Interviewer: A tyrosine on one of the target's helices sits amid the nanobody's contacts. The target is an XRE family transcriptional regulator from Staphylococcus: MKARPLNYRDRRFMGYRIANFRTNAEETQVQFSSRYKVKSLAVIRWECGENIPKMNVLKQMAIDFNTTVEWILYGEGEKDERSPMDQTKSWNVR

The starting nanobody is: QVQLQESGGGLVQAGGSLRLSCAASGSISRNDPMGWYRQAPGKQREFVAISFGKFLKYAGSVKGRFTISRDNAKNTVYLQMNSLEPEDTAVYYCNVETRRVEYWGQGTQVTVSA

Modelled complex:
Amino acid sequence: MKARPLNYRDRRFMGYRIANFRTNAEETQVQFSSRYKVKSLAVIRWECGENIPKMNVLKQMAIDFNTTVEWILYGEGEKDERSPMDQTKSWNVR
Amino acid sequence: QVQLQESGGGLVQAGGSLRLSCAASGSISRNDPMGWYRQAPGKQREFVAISFGKFLKYAGSVKGRFTISRDNAKNTVYLQMNSLEPEDTAVYYCNVETRRVEYWGQGTQVTVSA
Repeated sequence: MKARPLNYRDRRFMGYRIANFRTNAEETQVQFSSRYKVKSLAVIRWECGENIPKMNVLKQMAIDFNTTVEWILYGEGEKDERSPMDQTKSWNVR
Repeated sequence: QVQLQESGGGLVQAGGSLRLSCAASGSISRNDPMGWYRQAPGKQREFVAISFGKFLKYAGSVKGRFTISRDNAKNTVYLQMNSLEPEDTAVYYCNVETRRVEYWGQGTQVTVSA
């Protein structure tokens, strides 16, 4: 199996990662949708976890934001911004 | 495990301001959303604001008046509430979503008098 299914929480977190890409690019949902030739409603639905972007969009998004499709969908792989930390100081920015 | 400690609630006159704080103890990631919800008596809990990385989102009723911010070094999220109205009266809850489970604070009361 090439990809595991996304449950509700997986889709919500995917939505947060996509919204964060757009925010880092300083773009509105309309501007962001133009990158992928979709309507802004599609971006809204990605960001709230209702829909998953199609694979061609995910591949282009991964290129655009220097990451992987796996990271966008699951938050897994090489782009984890937090390393393991002790519990008293577990939150620190890298 | 994550524990959340809210502070900053109180009584304020309409038009006034309050700043809520929520300190998280335990292991959280900058990739774990932190936010605020509120519940007025007899109503359902409603979303107020959330922070994830640079992404911020607000409920329509508070947009422009409330500002969420996050101090990652202190594991703390803040809610600056300006131009308060009586309808903002509620218990305000801090929330952290991890990939496995949600954590909630005990809540802090905000009361806005006319």

Numbering is sequential along each chain, not an antibody scheme. What surrounds that tyrosine?

Designer: The target's Tyr16 meets the binder's Pro33 in CDR1, Ile50, Phe52 and Phe55 in CDR2, and Glu97 in CDR3. CDR3 also reaches the target's Arg9, Arg12, Phe13 and Glu76. All structures and binding outcomes here are computer predictions, not measurements.

Interviewer: Every change is to the binder. What about Lys54 to Arg with Arg99 to Pro?

Designer: Predicted binding holds steady, so the start remains the running best. In a shifted pose, Arg54 adds a salt bridge to the target's Glu26, while Pro99 loses the bonds to its Gly75 and Glu76. Gain and loss may cancel.

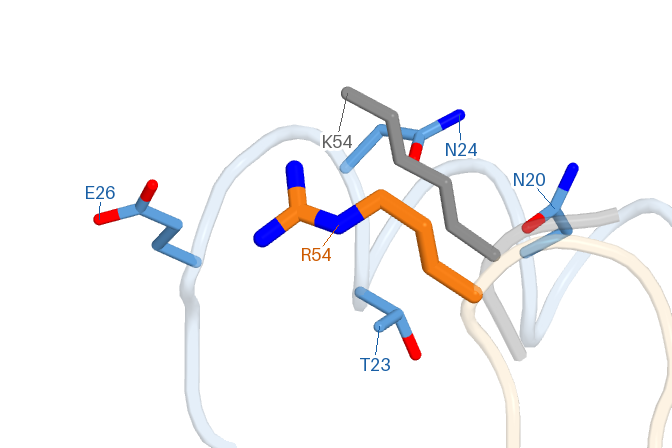
Lys54 to Arg near Asn20, Thr23, Asn24 and Glu26, with the old side chain gray, the new orange and the target blue. Only one of the repeated predictions is pictured each time, with dashes for its possible hydrogen bonds; the description keeps to bonds found in a majority of the models.

Interviewer: Ser29 to Gly with Arg30 to Phe, in CDR1?

Designer: Predicted affinity falls sharply, and the nanobody's placement becomes uncertain. Neither original residue holds a steady contact, so lost contacts don't explain it.

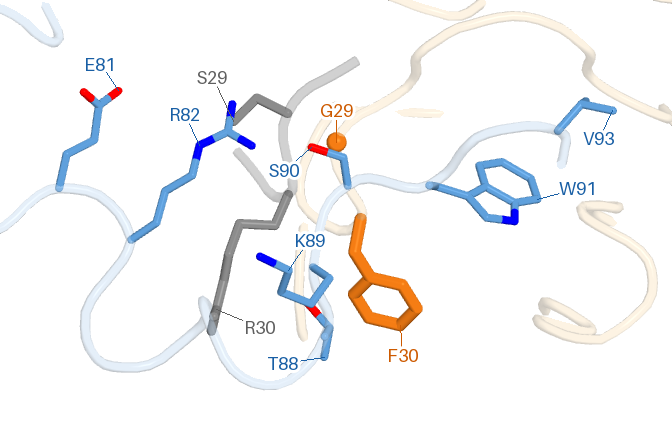
Arg30 to Phe and Ser29 to Gly, near the target's Glu81, Arg82 and Trp91.

Interviewer: Asn31 to Trp?

Designer: Computed binding goes up greatly, making this the running best. Asparagine only grazes the target's Phe13, whereas tryptophan lies against its Trp71 and Glu78 as the pose shifts. The broad ring probably buries surface that a small amide cannot reach.

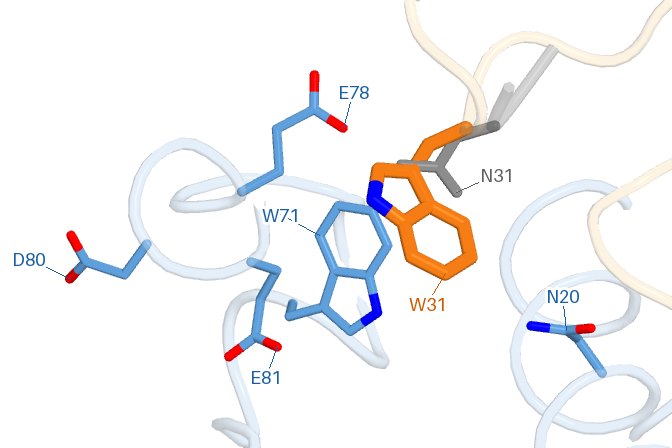
Asn31 to Trp, near the target's Trp71, Glu78 and Glu81.

Interviewer: With Trp31 in place, Thr98 to Pro?

Designer: That is predicted to destabilize the complex severely. A light touch on the target's Arg9 disappears, the pose moves, and despite new contacts elsewhere the binder's Arg99 loses its hydrogen bond to Gly75. Proline's rigid backbone may distort CDR3.

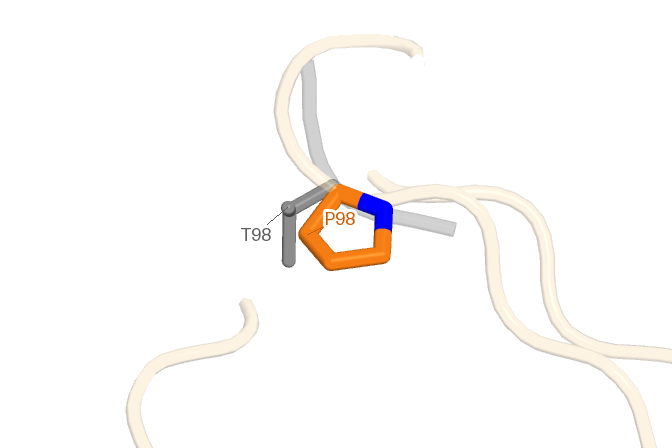
Thr98 to Pro, with no target residue close enough to draw.

Interviewer: Glu97 to Gly?

Designer: Predicted affinity hardly moves, and Glu97 stays. Glycine gives up a salt bridge with the target's Arg9 and most contact with Phe13. The charge pair may earn little more than it costs to strip of water.

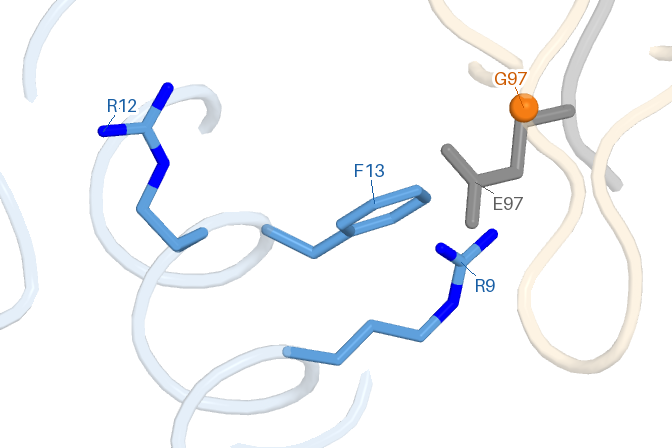
Glu97 to Gly, near the target's Arg9, Arg12 and Phe13.

Interviewer: Phe52 to Thr with Gly53 to Asn?

Designer: Predicted binding is far weaker, with no reliable docking. Phe52 spans the target's Tyr16, Arg17 and Asn20, which threonine is probably too short to cover, though Asn53 could also be responsible.

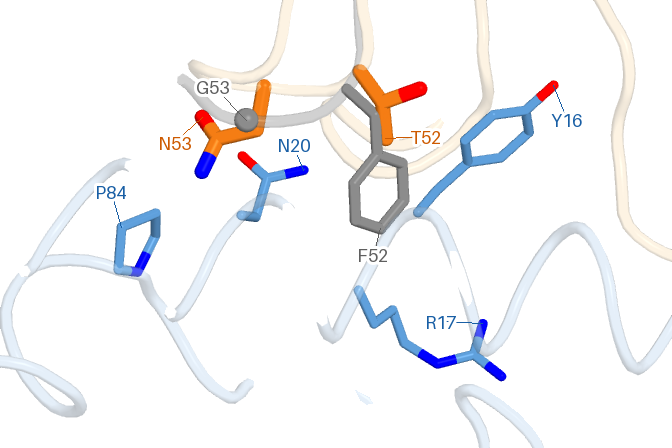
Phe52 to Thr and Gly53 to Asn, near the target's Tyr16, Arg17 and Asn20.

Interviewer: Phe55 to Glu?

Designer: This is expected to reduce affinity drastically, and the binding mode becomes unclear. The ring rests on the target's Tyr16, Ala19 and Asn20, an uncharged patch that likely offers a carboxylate little compensation for burial.

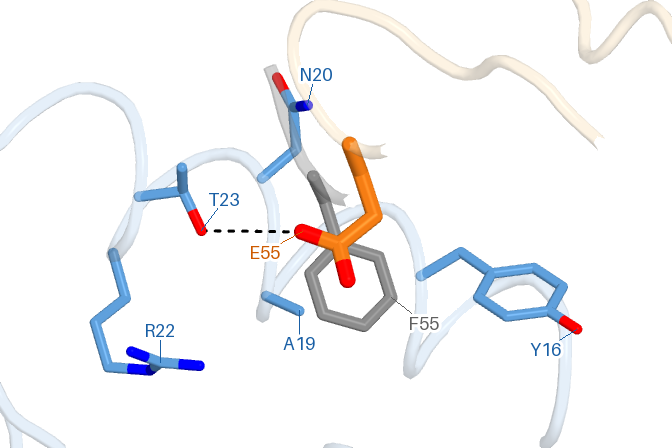
Phe55 to Glu, near the target's Tyr16, Ala19 and Asn20.

Interviewer: Phe52 to Leu with Lys54 to Arg?

Designer: Computed binding goes down steeply, leaving no trustworthy pose. Arg54 was tolerated in an earlier pairing, so suspicion falls on leucine, which is hydrophobic but lacks a flat face for the target's Tyr16 and Arg17.

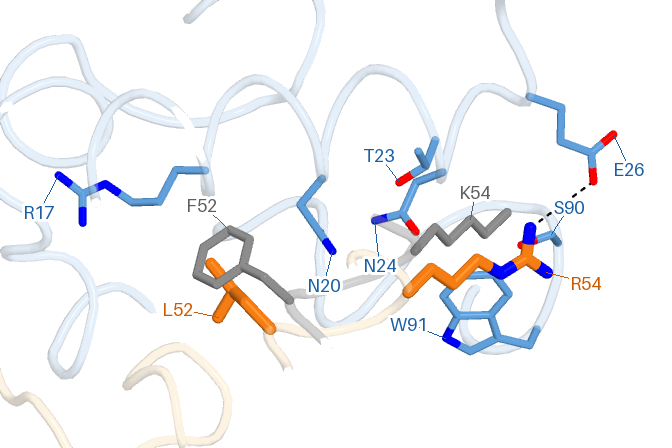
Lys54 to Arg and Phe52 to Leu, near the target's Arg17, Asn20 and Asn24.

Interviewer: Phe52 to Asn with Arg99 to Ile?

Designer: Predicted affinity falls heavily, and the model cannot settle on a complex. The step removes both the ring against the target's Tyr16 and the arginine bonded to Gly75's backbone, so their costs can't be separated.

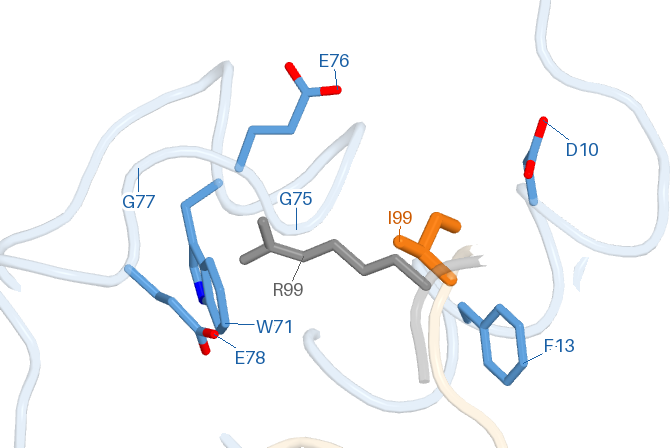
Arg99 to Ile, laid onto the earlier pose near the target's Phe13, Gly75 and Glu76.

Interviewer: Arg30 to Lys with Ile50 to Val?

Designer: Predicted binding is stronger, and both join the running best. Position 30 trades a salt bridge with the target's Asp86 for contact with Asn92, while the smaller valine still meets Tyr16. These contacts don't account for the gain.

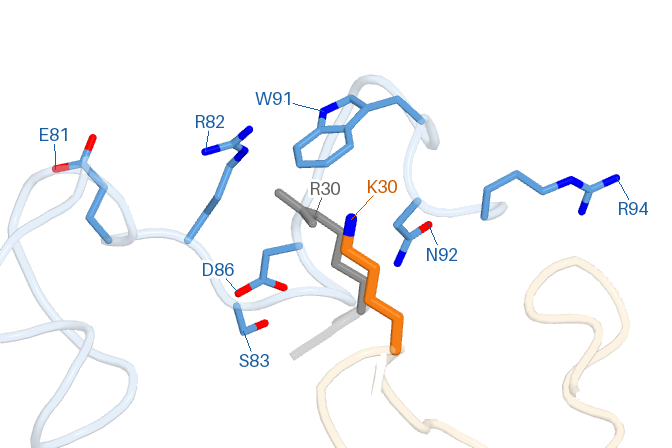
Arg30 to Lys, near the target's Asp86, Trp91 and Asn92.

Interviewer: Phe55 to Leu with Thr98 to Asn?

Designer: The pair is predicted to destabilize the complex badly, and the pose is in doubt. Phe55 covers the target's Tyr16 and Ala19, and Thr98's backbone now bonds to Arg9. Disturbing either could explain it.

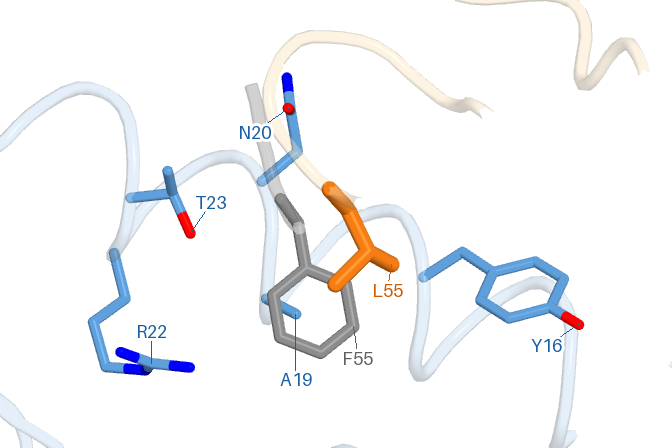
Phe55 to Leu, near the target's Tyr16, Ala19 and Asn20.

Interviewer: Lys30 to Ile?

Designer: Computed binding is essentially unchanged, so lysine stays. Contact moves from the target's Asn92 to Trp91, suggesting that this position needs no charge.

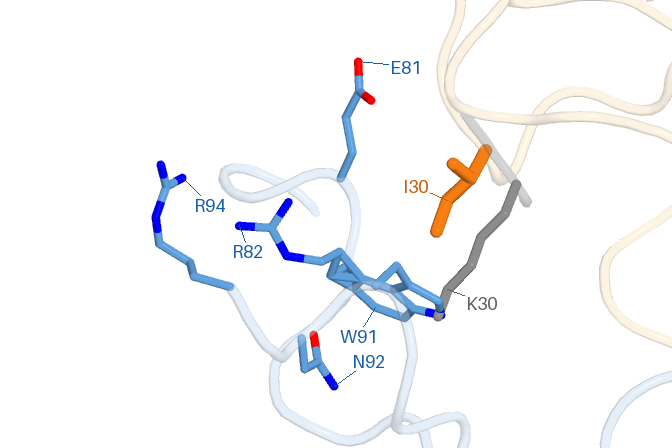
Lys30 to Ile, near the target's Trp91 and Asn92.

Interviewer: Thr98 to Arg?

Designer: Predicted binding is much weaker, without a dependable placement. Threonine's backbone bonds to the target's Arg9, and a long cation could repel that residue. Since proline also fares poorly, loop shape may be the common factor.

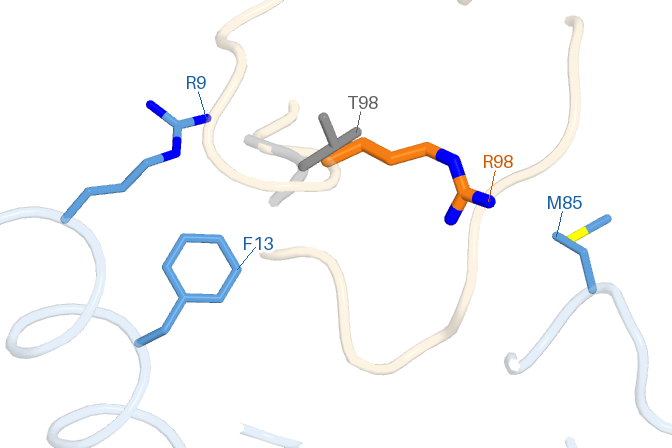
Thr98 to Arg, laid onto the earlier pose near the target's Arg9 and Phe13.

Interviewer: Trp31 to Asp with Val50 to Ile?

Designer: Together they are expected to reduce affinity greatly. Aspartate only brushes the target's Trp71, and the binder's Thr98 loses its bond to Arg9. Ile50 still meets Tyr16, as in earlier designs, so the missing ring is the likelier cause.

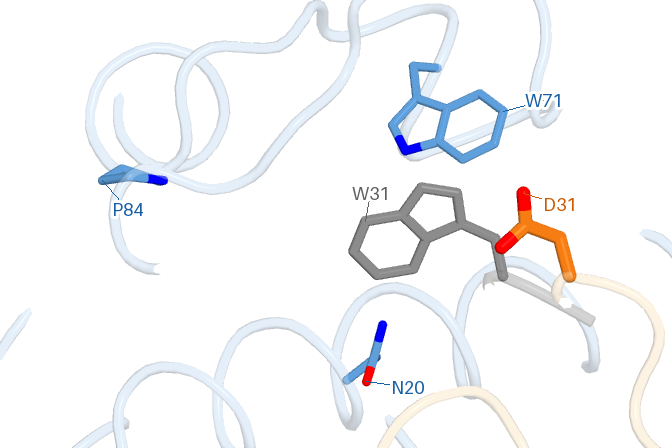
Trp31 to Asp, near the target's Asn20, Trp71 and Pro84.

Interviewer: Trp31 to Phe with Lys54 to Asn?

Designer: Predicted affinity stays level, and neither is carried forward. Phenylalanine keeps contact with the target's Trp71, so a smaller ring seems sufficient. Asn54 retains the backbone bond to Asn20 and hydrogen bonds to Asn24.

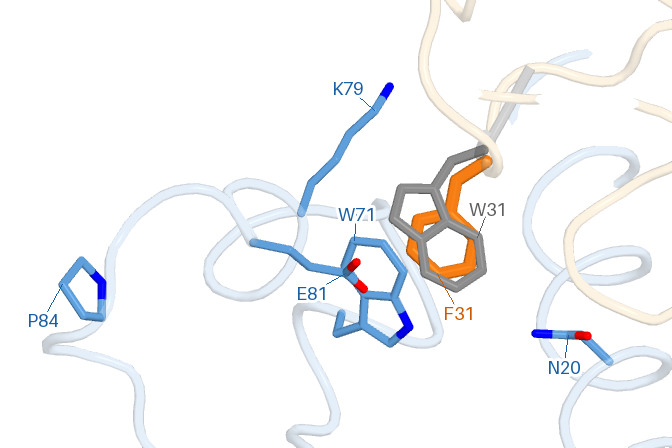
Trp31 to Phe, near the target's Trp71 and Glu81.

Interviewer: Gly53 to Asp with Glu102 to Gln?

Designer: Computed binding goes down a long way, with no clear pose. Gly53 just skims the target's Asn20, and Glu102 its Arg9, so contacts explain little. The CDR2 turn may need glycine's flexibility.

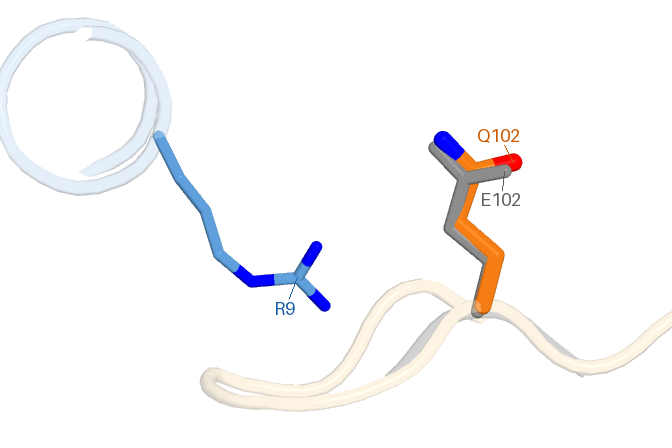
Glu102 to Gln, laid onto the earlier pose near the target's Arg9.

Interviewer: Lys30 to Arg with Pro33 to Ala?

Designer: This is expected to enhance affinity, and both are kept. Arg30 contacts the target's Glu81. Ala33 stays on Tyr16 but leaves Phe13, which the binder's Phe52 reaches in the shifted pose. Alanine may make room, though neither change is isolated.

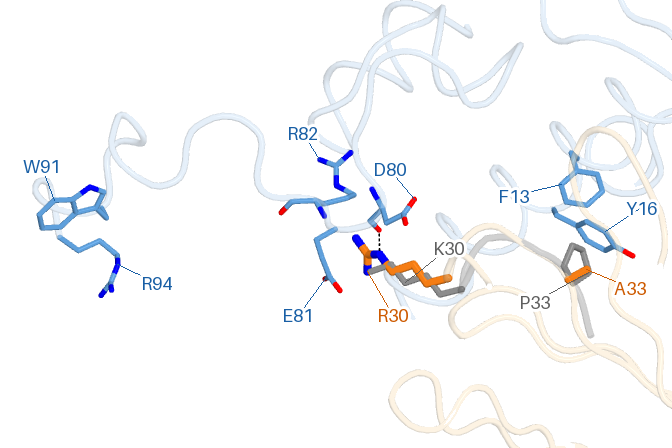
Lys30 to Arg and Pro33 to Ala, near the target's Phe13, Tyr16 and Glu81.

Interviewer: Which design is best overall?

Designer: That last one, with far stronger predicted binding than the start and a confidently modelled interface. Its net changes are Asn31 to Trp, Pro33 to Ala and Ile50 to Val: QVQLQESGGGLVQAGGSLRLSCAASGSISRWDAMGWYRQAPGKQREFVAVSFGKFLKYAGSVKGRFTISRDNAKNTVYLQMNSLEPEDTAVYYCNVETRRVEYWGQGTQVTVSA

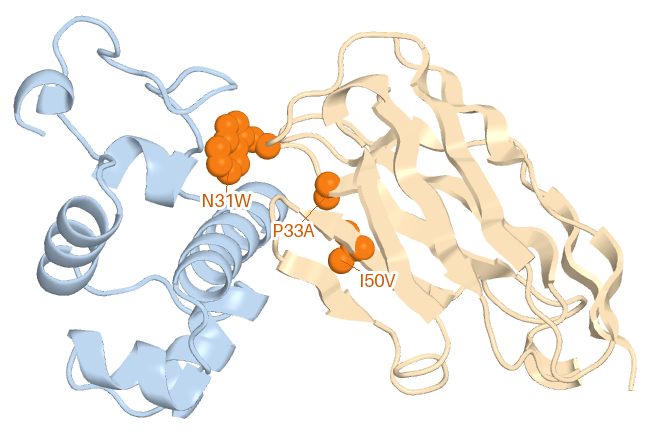
The final complex, target pale blue and binder pale orange, with side chains that differ from the start as orange spheres.

Interviewer: What does this target want from a binder?

Designer: The predictions favor rings: Phe52 and Phe55 around the target's Tyr16, and tryptophan or perhaps phenylalanine at 31 against its Trp71. Small Ala33 and Val50 suit the space beside Tyr16, though each arrived with another change. Position 54 bonds to Asn20 through its backbone and appears to accept several polar side chains. Glu97 and Arg99 complement the target's charges, but neither looks essential.

The predictions argue against a carboxylate at 55 and proline or arginine at 98. Less certainly, since those changes came in pairs, they disfavor aspartate at 31, losing the ring at 52 and replacing Gly53.